# An antibody Fv against acylphosphatase

Target, acylphosphatase: MREMAAIVRGRVQGVWFRGWTRETARAIGATGWVRNLPDGTVEILAHGTDAQLDQLEAALWQGPPLARVTAIESRRADTDAPLPDFSVRR

Starting Fv, numbered sequentially along each chain: VH: QVQLQQSAAELARPGASVKMSCKASGYFFIFIYIHWIKQRPGQGLEWIGYIVPGTGYTEYNQKFRDKTTLTADKSSSTAYMQLSSLTSEDSAVYYCARFDLSKAASLYWGQGTLVTVSA VL: QAVVTQESALTTSPGETVTLTCRSSTGIDADLTPVNWVQEKPDHLFTGLIGGTSIRIPGVPARFSGSLIGDKAALTITGAQTEDEAIYFCALFSGGQFVFGGGTKLTVL

Structure prediction before any mutation:
């Protein structure tokens, strides 16, 4: 299992991005969480196979229709404690 | 136009099962959700659940989790809902509706399948 | 579980602007709770109007618009027409689940 930590930049808050991410991740079979940061970015922690995380990262570039993603900064590491579901955090 | 064609009306006895279909025009992309909705006479709409036919992922309203099974066949662009252990409370019109997550809910509805459960 | 509340009935006249509202017991968050509006016409004919709270579904007349007004979602019909007489449902998509309102019967006289 792999862990991806990502920061998504652009017009990504107030446009249903967190809810959309949750639904997309669940459909792919990835677990983790998504939250808004005070600087206007969105932070994501995701667990899955590299194939699942590749799908999720590709989907994040698209986002929901009112979002405008300009950058994604991500890194990956091994994990032995994947989260059981995908949630929206405060 | 996106078209959803649902299977014909069902007449069933208590305790039986029925399986209805929802055939979509077009391809099932990973962002396509097929939702199922129940409407009883004089009642509002109840959401049953959805399937993402592209991945097989399902989500159910807890009320219907033991009543329903959602499946799909990508090659025929068809989603299915099976109702089990039928009672008179299951007599209703059942709709499928297409939701495209990438467009933030383009919701197109099928014409409905009437299920009548009588002794 | 959220309870979604709509006006049971509204009456308007051709050419008038009418606004239908939709309120959730758990609130409507623009960031988390996209709202869908659906029209039911006689013999169970359902047509989607608005998705994502404010996005008109292709083919829907421009007189239909969706928005948030205060703590409610709103469907506004600008210049109502006699064919707009129908039942209108809002549906909240939250946590992967839809919750439907009870529907508003709109009469156009």
């Amino acid at each position: 299992m792999r862990e991806m930590a990502a920061i998504v930049r652009g017009r990504v808050q107030g446009v249903w991005f967190r809810g959309w991410t949750r639904e997309t991740a669940r459909a792919i079979g990835a677990t983790g969480w998504v939250r808004n940061l005070p600087d206007g970015t969105v932070e994501i922690l995701a667990h899955g196979t590299d194939a699942q995380l590749d799908q999720l990262e590709a989907a994040l570039w698209q986002g929901p229709p009112l979002a405008r993603v300009t950058a994604i900064e991500s890194r990956r590491a091994d994990t032995d404690a994947p989260l059981p579901d995908f949630s929206v955090r405060r | 136009q996106v078209q959803l064609q649902q299977s014909a009306a069902e007449l069933a006895r208590p305790g039986a099962s029925v399986k209805m279909s929802c055939k979509a025009s077009g391809y099932f992309f990973i962002f396509i959700y097929i939702h199922w909705i129940k409407q009883r006479p004089g009642q509002g709409l109840e959401w049953i659940g959805y399937i993402v036919p592209g991945t097989g992922y399902t989500e159910y309203n807890q009320k219907f989790r033991d009543k329903t099974t959602l499946t799909a066949d990508k090659s025929s662009s068809t989603a299915y809902m099976q109702l089990s252990s039928l009672t008179s409370e299951d007599s209703a019109v059942y709709y499928c509706a297409r939701f495209d997550l990438s467009k933030a809910a383009s919701l197109y509805w099928g014409q409905g399948t009437l299920v009548t459960v009588s002794a | 579980q959220a309870v979604v509340t709509q006006e049971s009935a509204l009456t308007t006249s051709p050419g008038e602007t009418v606004t239908l509202t939709c309120r959730s017991s758990t609130g409507i968050d623009a960031d988390l709770t996209p709202v869908n509006w659906v029209q039911e016409k006689p013999d169970h004919l359902f047509t989607g109007l608005i998705g994502g709270t404010s996005i008109r579904i292709p083919g829907v007349p421009a007189r239909f618009s969706g928005s948030l007004i205060g703590d409610k979602a709103a469907l506004t019909i600008t210049g109502a027409q006699t064919e707009d007489e129908a039942i209108y449902f809002c549906a909240l998509f939250s946590g992967g689940q839809f919750v439907f309102g009870g529907g508003t019967k709109l009469t156009v006289l």

All structures and binding outcomes here come from computational prediction, not from experiment.

## 1. Heavy-chain Thr55Lys with light-chain Thr33Ser and Phe93Leu

Heavy-chain Thr55 (CDR-H2) packs against target Ala27 and hydrogen-bonds to its backbone. Light-chain Thr33 (CDR-L1) grazes target Trp16, while Phe93 (CDR-L3) rests on Trp16 and Glu23. The three substitutions are predicted to impair binding severely. No reliable pose emerges, and their effects cannot be separated.

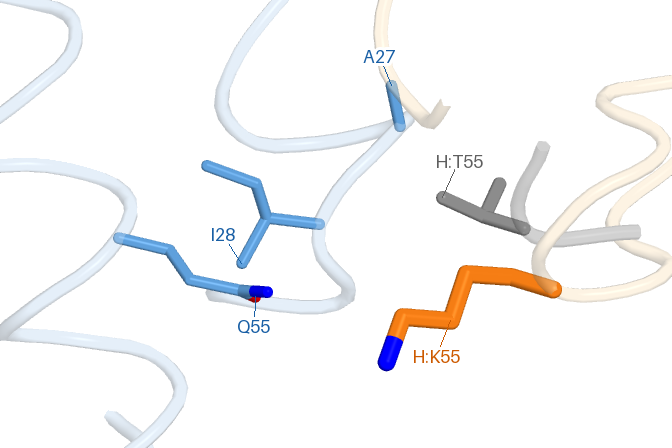
Heavy-chain Thr55Lys near target Ala27, Ile28 and Gln55, with the old side chain gray, the new one orange and the target blue. Only one of the repeated predictions is pictured each time, with dashes for its possible hydrogen bonds; the description keeps to bonds found in a majority of the models.

## 2. Light-chain Asp29Val

Asp29, in CDR-L1, has no steady contact with the target. Valine here is predicted to impair binding. The pose becomes uncertain, so contacts offer no explanation, though the charge may help attract target Arg18.

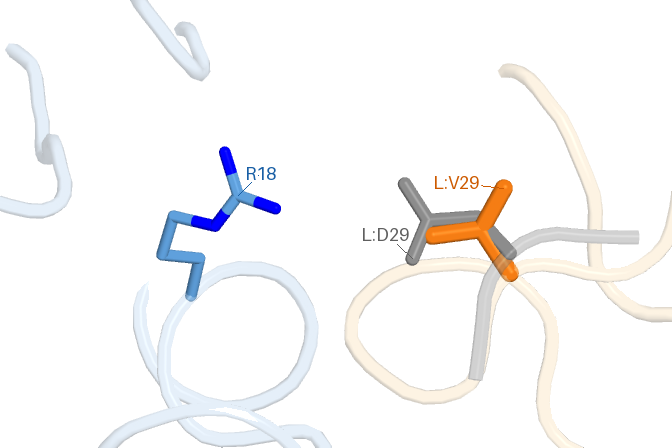
Light-chain Asp29Val near target Arg18.

## 3. Heavy-chain Ser102Gly with light-chain Asp31Gly and Gly95Lys

Heavy-chain Ser102 (CDR-H3) and light-chain Gly95 (CDR-L3) only brush the target. Light-chain Asp31 hydrogen-bonds to target Asn36 and the backbone of Gly14 through Trp16, and forms a salt bridge with Arg18. Predicted binding is greatly impaired, with no dependable pose. Losing the aspartate's network is a plausible cause, but is not tested alone.

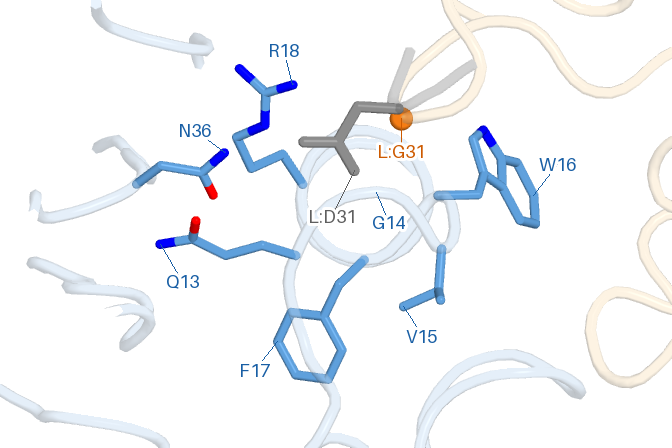
Light-chain Asp31Gly beside target Gly14, Trp16, Arg18 and Asn36.

## 4. Light-chain Pro34Val

Pro34, in CDR-L1, lies against target Trp16. The substitution is predicted to improve binding greatly, and this mutant becomes the parent. Valine keeps the contact, heavy-chain Ala105 joins it on Trp16, and heavy-chain Tyr57 gains a hydrogen bond to target Arg26, though heavy-chain Phe31 and Thr55 lose some packing. A compact side chain without proline's backbone constraint may let the loops settle around the tryptophan.

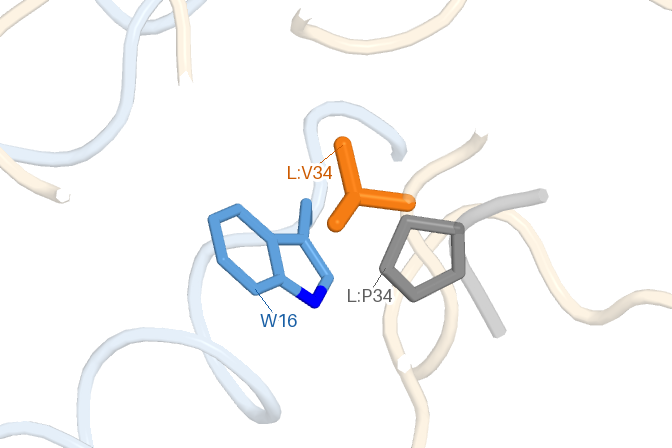
Light-chain Pro34Val beside target Trp16.

## 5. Light-chain Leu32Tyr

Leu32, in CDR-L1, packs against target Arg18 and Val88, and its backbone hydrogen-bonds to Trp16. Tyrosine is predicted to impair binding. It retains the bond and the Val88 contact but no longer lies against Arg18. Despite new contacts elsewhere, flexible leucine seems to fit better than a flat ring.

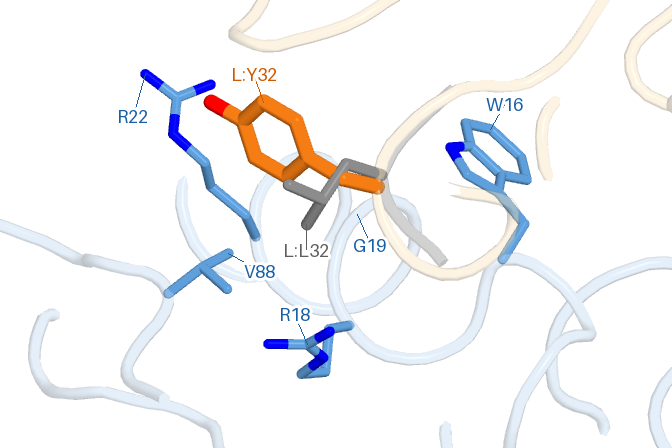
Light-chain Leu32Tyr near target Trp16, Arg18 and Val88.

## 6. Heavy-chain Tyr57Glu

Tyr57, in CDR-H2, covers target Arg26 and Ala27 and hydrogen-bonds to the arginine. With glutamate, predicted binding is impaired. A salt bridge to Arg26 forms, but the Ala27 contact goes, as does heavy-chain Thr55's bond to that residue. An exposed ion pair probably cannot repay the loss of the ring's packing.

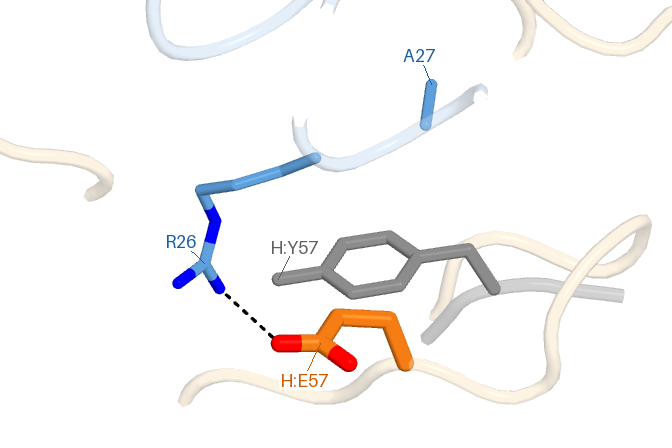
Heavy-chain Tyr57Glu beside target Arg26 and Ala27.

## 7. Heavy-chain Phe31Ala

Phe31, in CDR-H1, reaches target Ala59 on a helix. Trimming it to alanine is predicted to impair binding. No steady contact remains, suggesting that a large side chain is needed to span the gap.

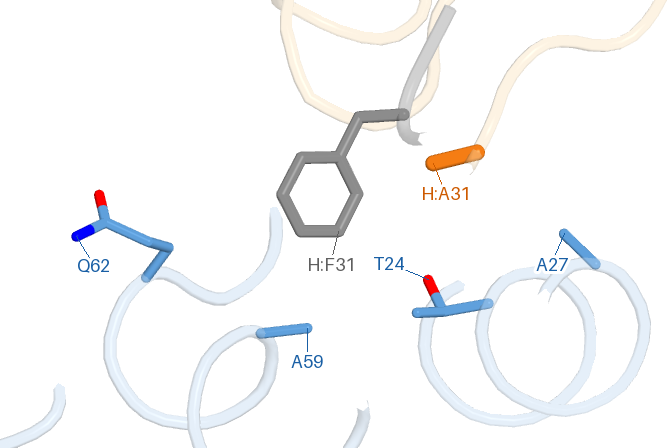
Heavy-chain Phe31Ala near target Thr24, Ala59 and Gln62.

## 8. Heavy-chain Tyr33Phe

Tyr33, in CDR-H1, hydrogen-bonds to the backbone of target Glu23. Removing its hydroxyl is predicted to improve binding, and the substitution is carried forward. The ring now packs against target Ala27. Nonpolar contact apparently outweighs the bond, perhaps because burying a hydroxyl means stripping away its water.

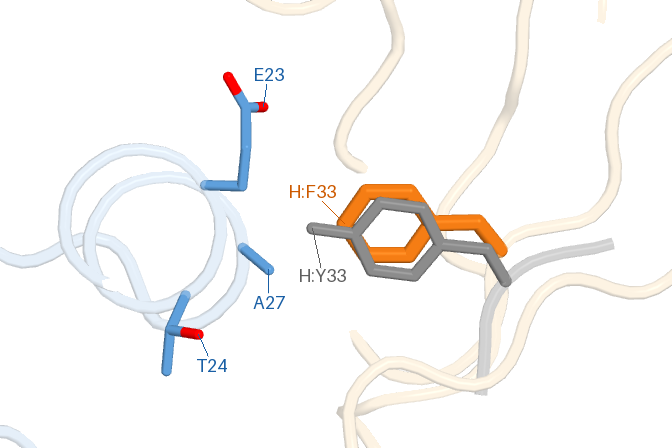
Heavy-chain Tyr33Phe beside target Glu23 and Ala27.

## 9. Light-chain Leu32Pro

Leu32 still rests on target Arg18 and Val88. Proline is predicted to impair binding sharply. Its backbone bond to Trp16 survives, but both packing contacts vanish, and light-chain Ala30 and Asp31 lose backbone bonds to target Trp16 and Gly19. The ring probably distorts the loop as well as shortening the side chain.

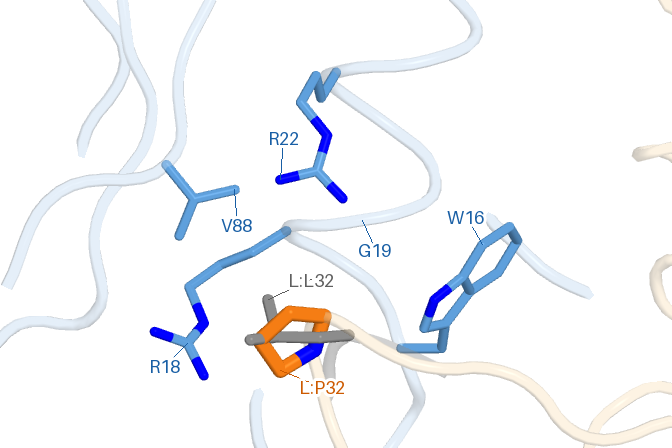
Light-chain Leu32Pro near target Trp16, Arg18, Gly19 and Val88.

## 10. Light-chain Val34Tyr

Val34 sits against target Trp16. Enlarging it to tyrosine is predicted to impair binding. Tyrosine also touches Trp16, but heavy-chain Ala105 no longer does, so the extra bulk may crowd a site shared by both chains.

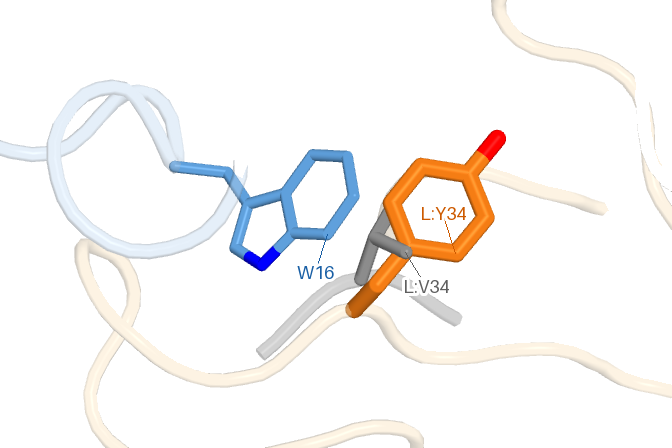
Light-chain Val34Tyr beside target Trp16.

## 11. Heavy-chain Thr55Ile

Thr55 hydrogen-bonds to the backbone of target Ala27, near a helix end. The substitution is predicted to impair binding severely. Isoleucine packs against Ala27 but cannot make the bond, and heavy-chain Tyr57 loses its packing on target Arg26. A small hydroxyl-bearing residue likely suits the exposed backbone here.

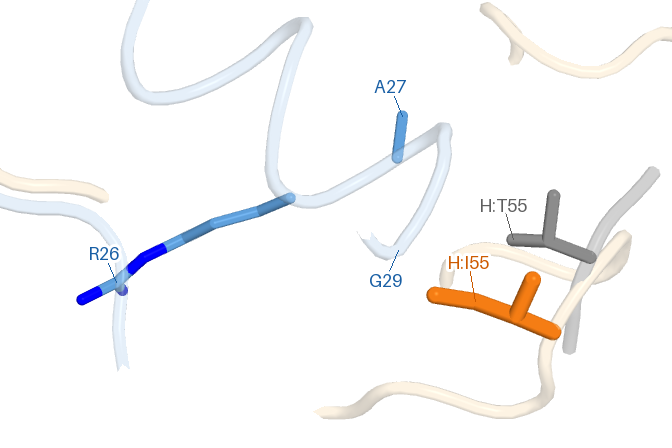
Heavy-chain Thr55Ile near target Arg26, Ala27 and Gly29.

## 12. Light-chain Asp31Glu

Asp31 touches target Gly14 and Arg18, forms a salt bridge with the latter, and hydrogen-bonds to the backbones of Gly14 and Gly19. Lengthening it is predicted to impair binding. Glutamate preserves these polar links and adds one to Asn36, but its Gly14 packing is lost, and light-chain Leu32 slips off Arg18. Length evidently matters as well as charge.

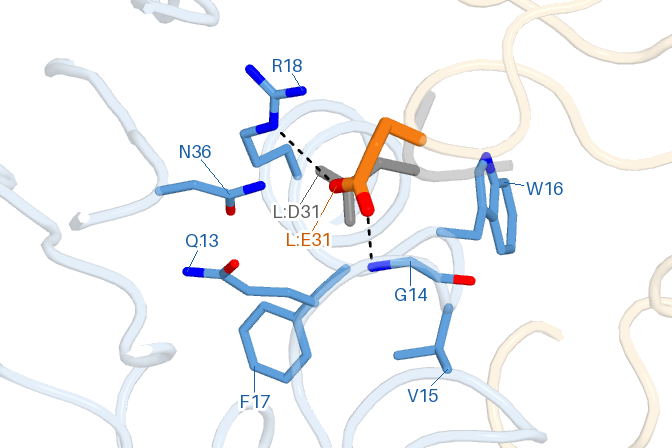
Light-chain Asp31Glu beside target Gly14, Arg18 and Asn36.

## 13. Light-chain Ala30Val

Ala30, in CDR-L1, shares a backbone-to-backbone hydrogen bond with target Trp16. Valine leaves predicted binding essentially unchanged, and the parent stays. The bond persists, and added packing on target Gly14 seems to count for little.

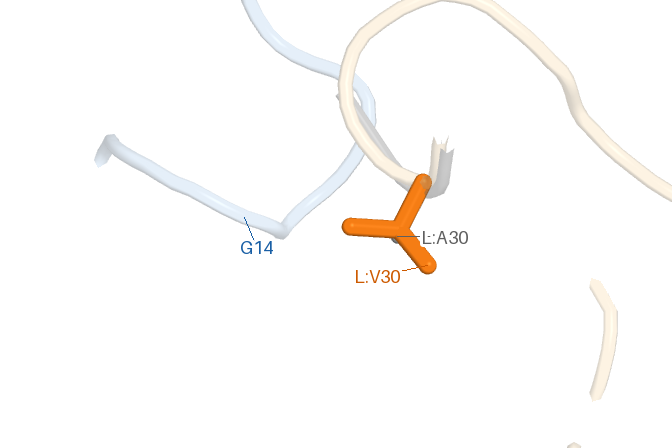
Light-chain Ala30Val beside target Gly14.

## 14. Heavy-chain Phe33Met and Glu59Gln with light-chain Thr33Tyr

Heavy-chain Phe33 contacts target Ala27, heavy-chain Glu59 (CDR-H2) forms a salt bridge with target Arg26, and light-chain Thr33 skims target Trp16. Together the substitutions are predicted to impair binding. Methionine only grazes Glu23, glutamine makes no steady contact, and tyrosine remains peripheral. Losing either the Ala27 packing or the salt bridge could contribute.

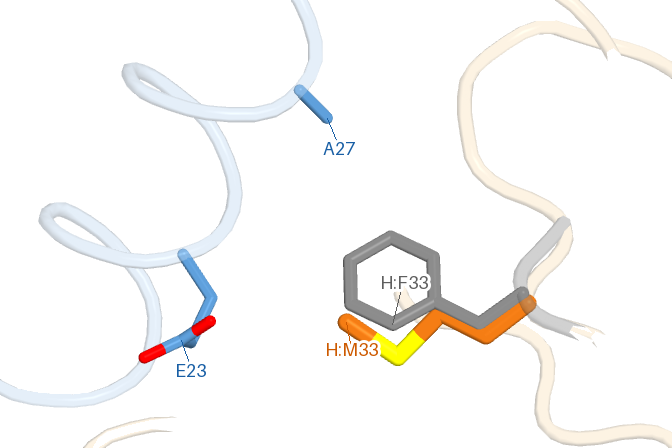
Heavy-chain Phe33Met near target Glu23 and Ala27.

## 15. Heavy-chain Leu101Met and Ser102Ile with light-chain Ala30Pro

Heavy-chain Leu101 (CDR-H3) contacts target Trp16, Trp20 and Glu23, while Ser102 brushes target Gln62. Light-chain Ala30 bonds to the Trp16 backbone. This combination is predicted to improve binding and becomes the parent. Methionine keeps both tryptophans, isoleucine packs on Trp20 and Gln62, and proline preserves the backbone bond. Heavy-chain Phe31 and Phe99 also gain contacts with Trp20 and Trp16, respectively. Fuller burial of the tryptophans may explain the gain, though no single substitution can be credited.

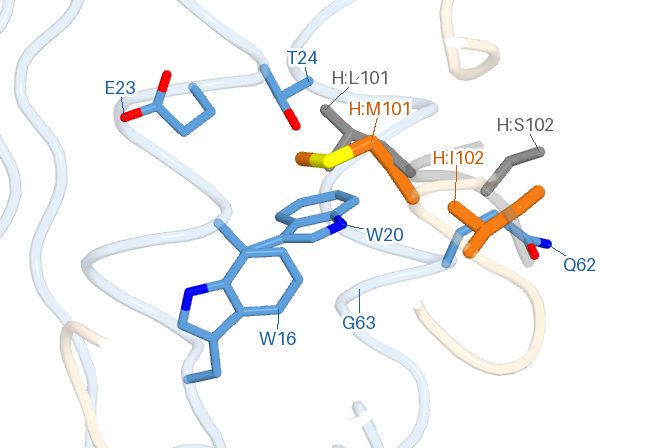
Heavy-chain Leu101Met and Ser102Ile near target Trp16, Trp20 and Gln62.

## 16. Heavy-chain Phe31Leu with light-chain Pro30Glu and Val34Pro

Heavy-chain Phe31 spans target Trp20 and Ala59. Light-chain Pro30 bonds to the backbone of target Trp16, against which light-chain Val34 packs. The mutant is predicted to impair binding greatly. Leucine contacts Thr24 instead, glutamate trades the backbone bond for Gly14 packing, and proline still meets Trp16. Reversing the favorable Pro34Val probably contributes, but the other substitutions may too.

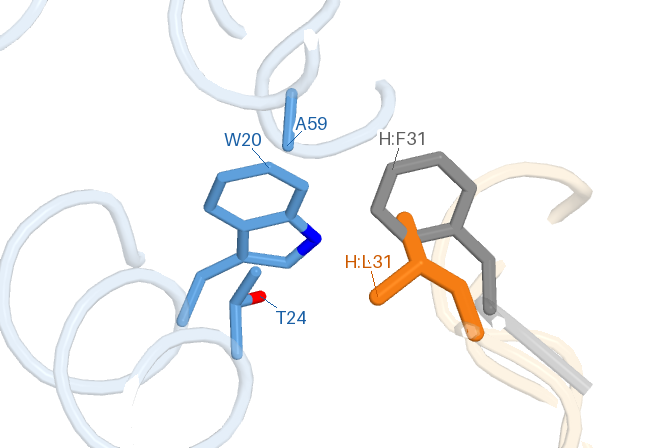
Heavy-chain Phe31Leu near target Trp20, Thr24 and Ala59.

## 17. Heavy-chain Phe33Asp

Phe33 lies against target Ala27. Aspartate in its place is predicted to impair binding. It makes no steady contact, and heavy-chain Tyr57 loses its bond to target Arg26. A short, charged side chain likely suits neither the nonpolar Ala27 nor the acidic Glu23 nearby.

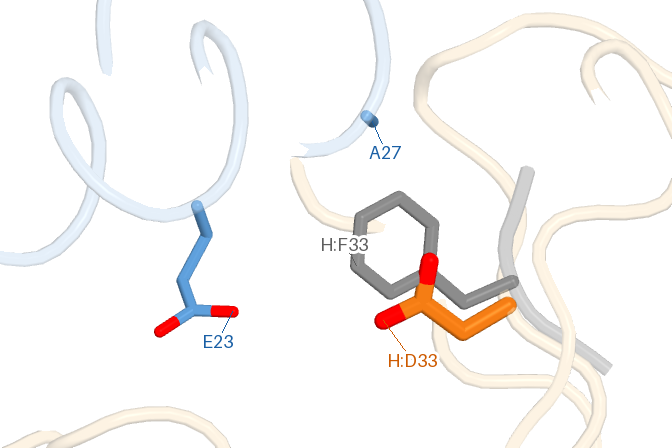
Heavy-chain Phe33Asp near target Glu23 and Ala27.

## What the target wants from a binder

The best design is mutant 15, carrying heavy-chain Tyr33Phe, Leu101Met and Ser102Ile with light-chain Ala30Pro and Pro34Val. It has a confidently modelled interface and greatly improved predicted binding over the start.

Final Fv: VH: QVQLQQSAAELARPGASVKMSCKASGYFFIFIFIHWIKQRPGQGLEWIGYIVPGTGYTEYNQKFRDKTTLTADKSSSTAYMQLSSLTSEDSAVYYCARFDMIKAASLYWGQGTLVTVSA VL: QAVVTQESALTTSPGETVTLTCRSSTGIDPDLTVVNWVQEKPDHLFTGLIGGTSIRIPGVPARFSGSLIGDKAALTITGAQTEDEAIYFCALFSGGQFVFGGGTKLTVL

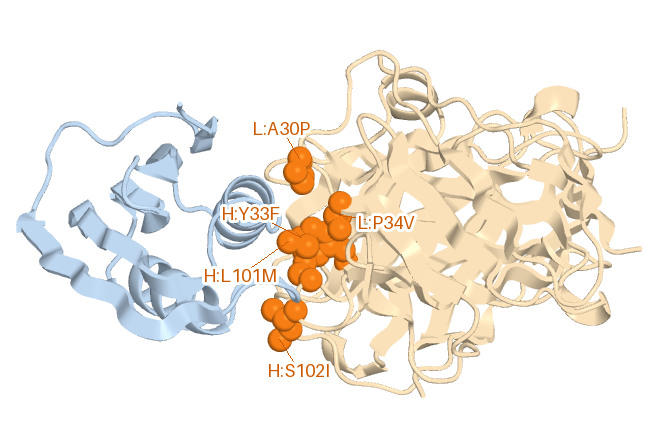
The final complex, with the target pale blue, the binder pale orange and side chains that differ from the start as orange spheres.

The predictions favor nonpolar cover for target Trp16 and Trp20. Compact valine at light-chain 34 does better than proline or tyrosine, and an aromatic ring at heavy-chain 31 reaches both Trp20 and Ala59. Light-chain Phe93 and heavy-chain Met101 and Ile102 complete the cover, though none is tested alone.

Around target Gly14 and Arg18, they favor a short acid at light-chain 31, leucine at 32 and intact backbone hydrogen bonds, with aspartate retained at 29. Light-chain 30 tolerates alanine, valine and apparently proline.

At target Arg26 and Ala27, they favor heavy-chain Phe33 for packing, Thr55 for a backbone hydrogen bond and Tyr57 for both packing and hydrogen bonding, with Glu59 supplying a salt bridge.

The changes to avoid, on these predictions, are acids in place of the heavy-chain rings at 33 and 57, a larger hydrophobe at heavy-chain 55, proline at light-chain 32 and extra bulk at light-chain 31, 32 or 34.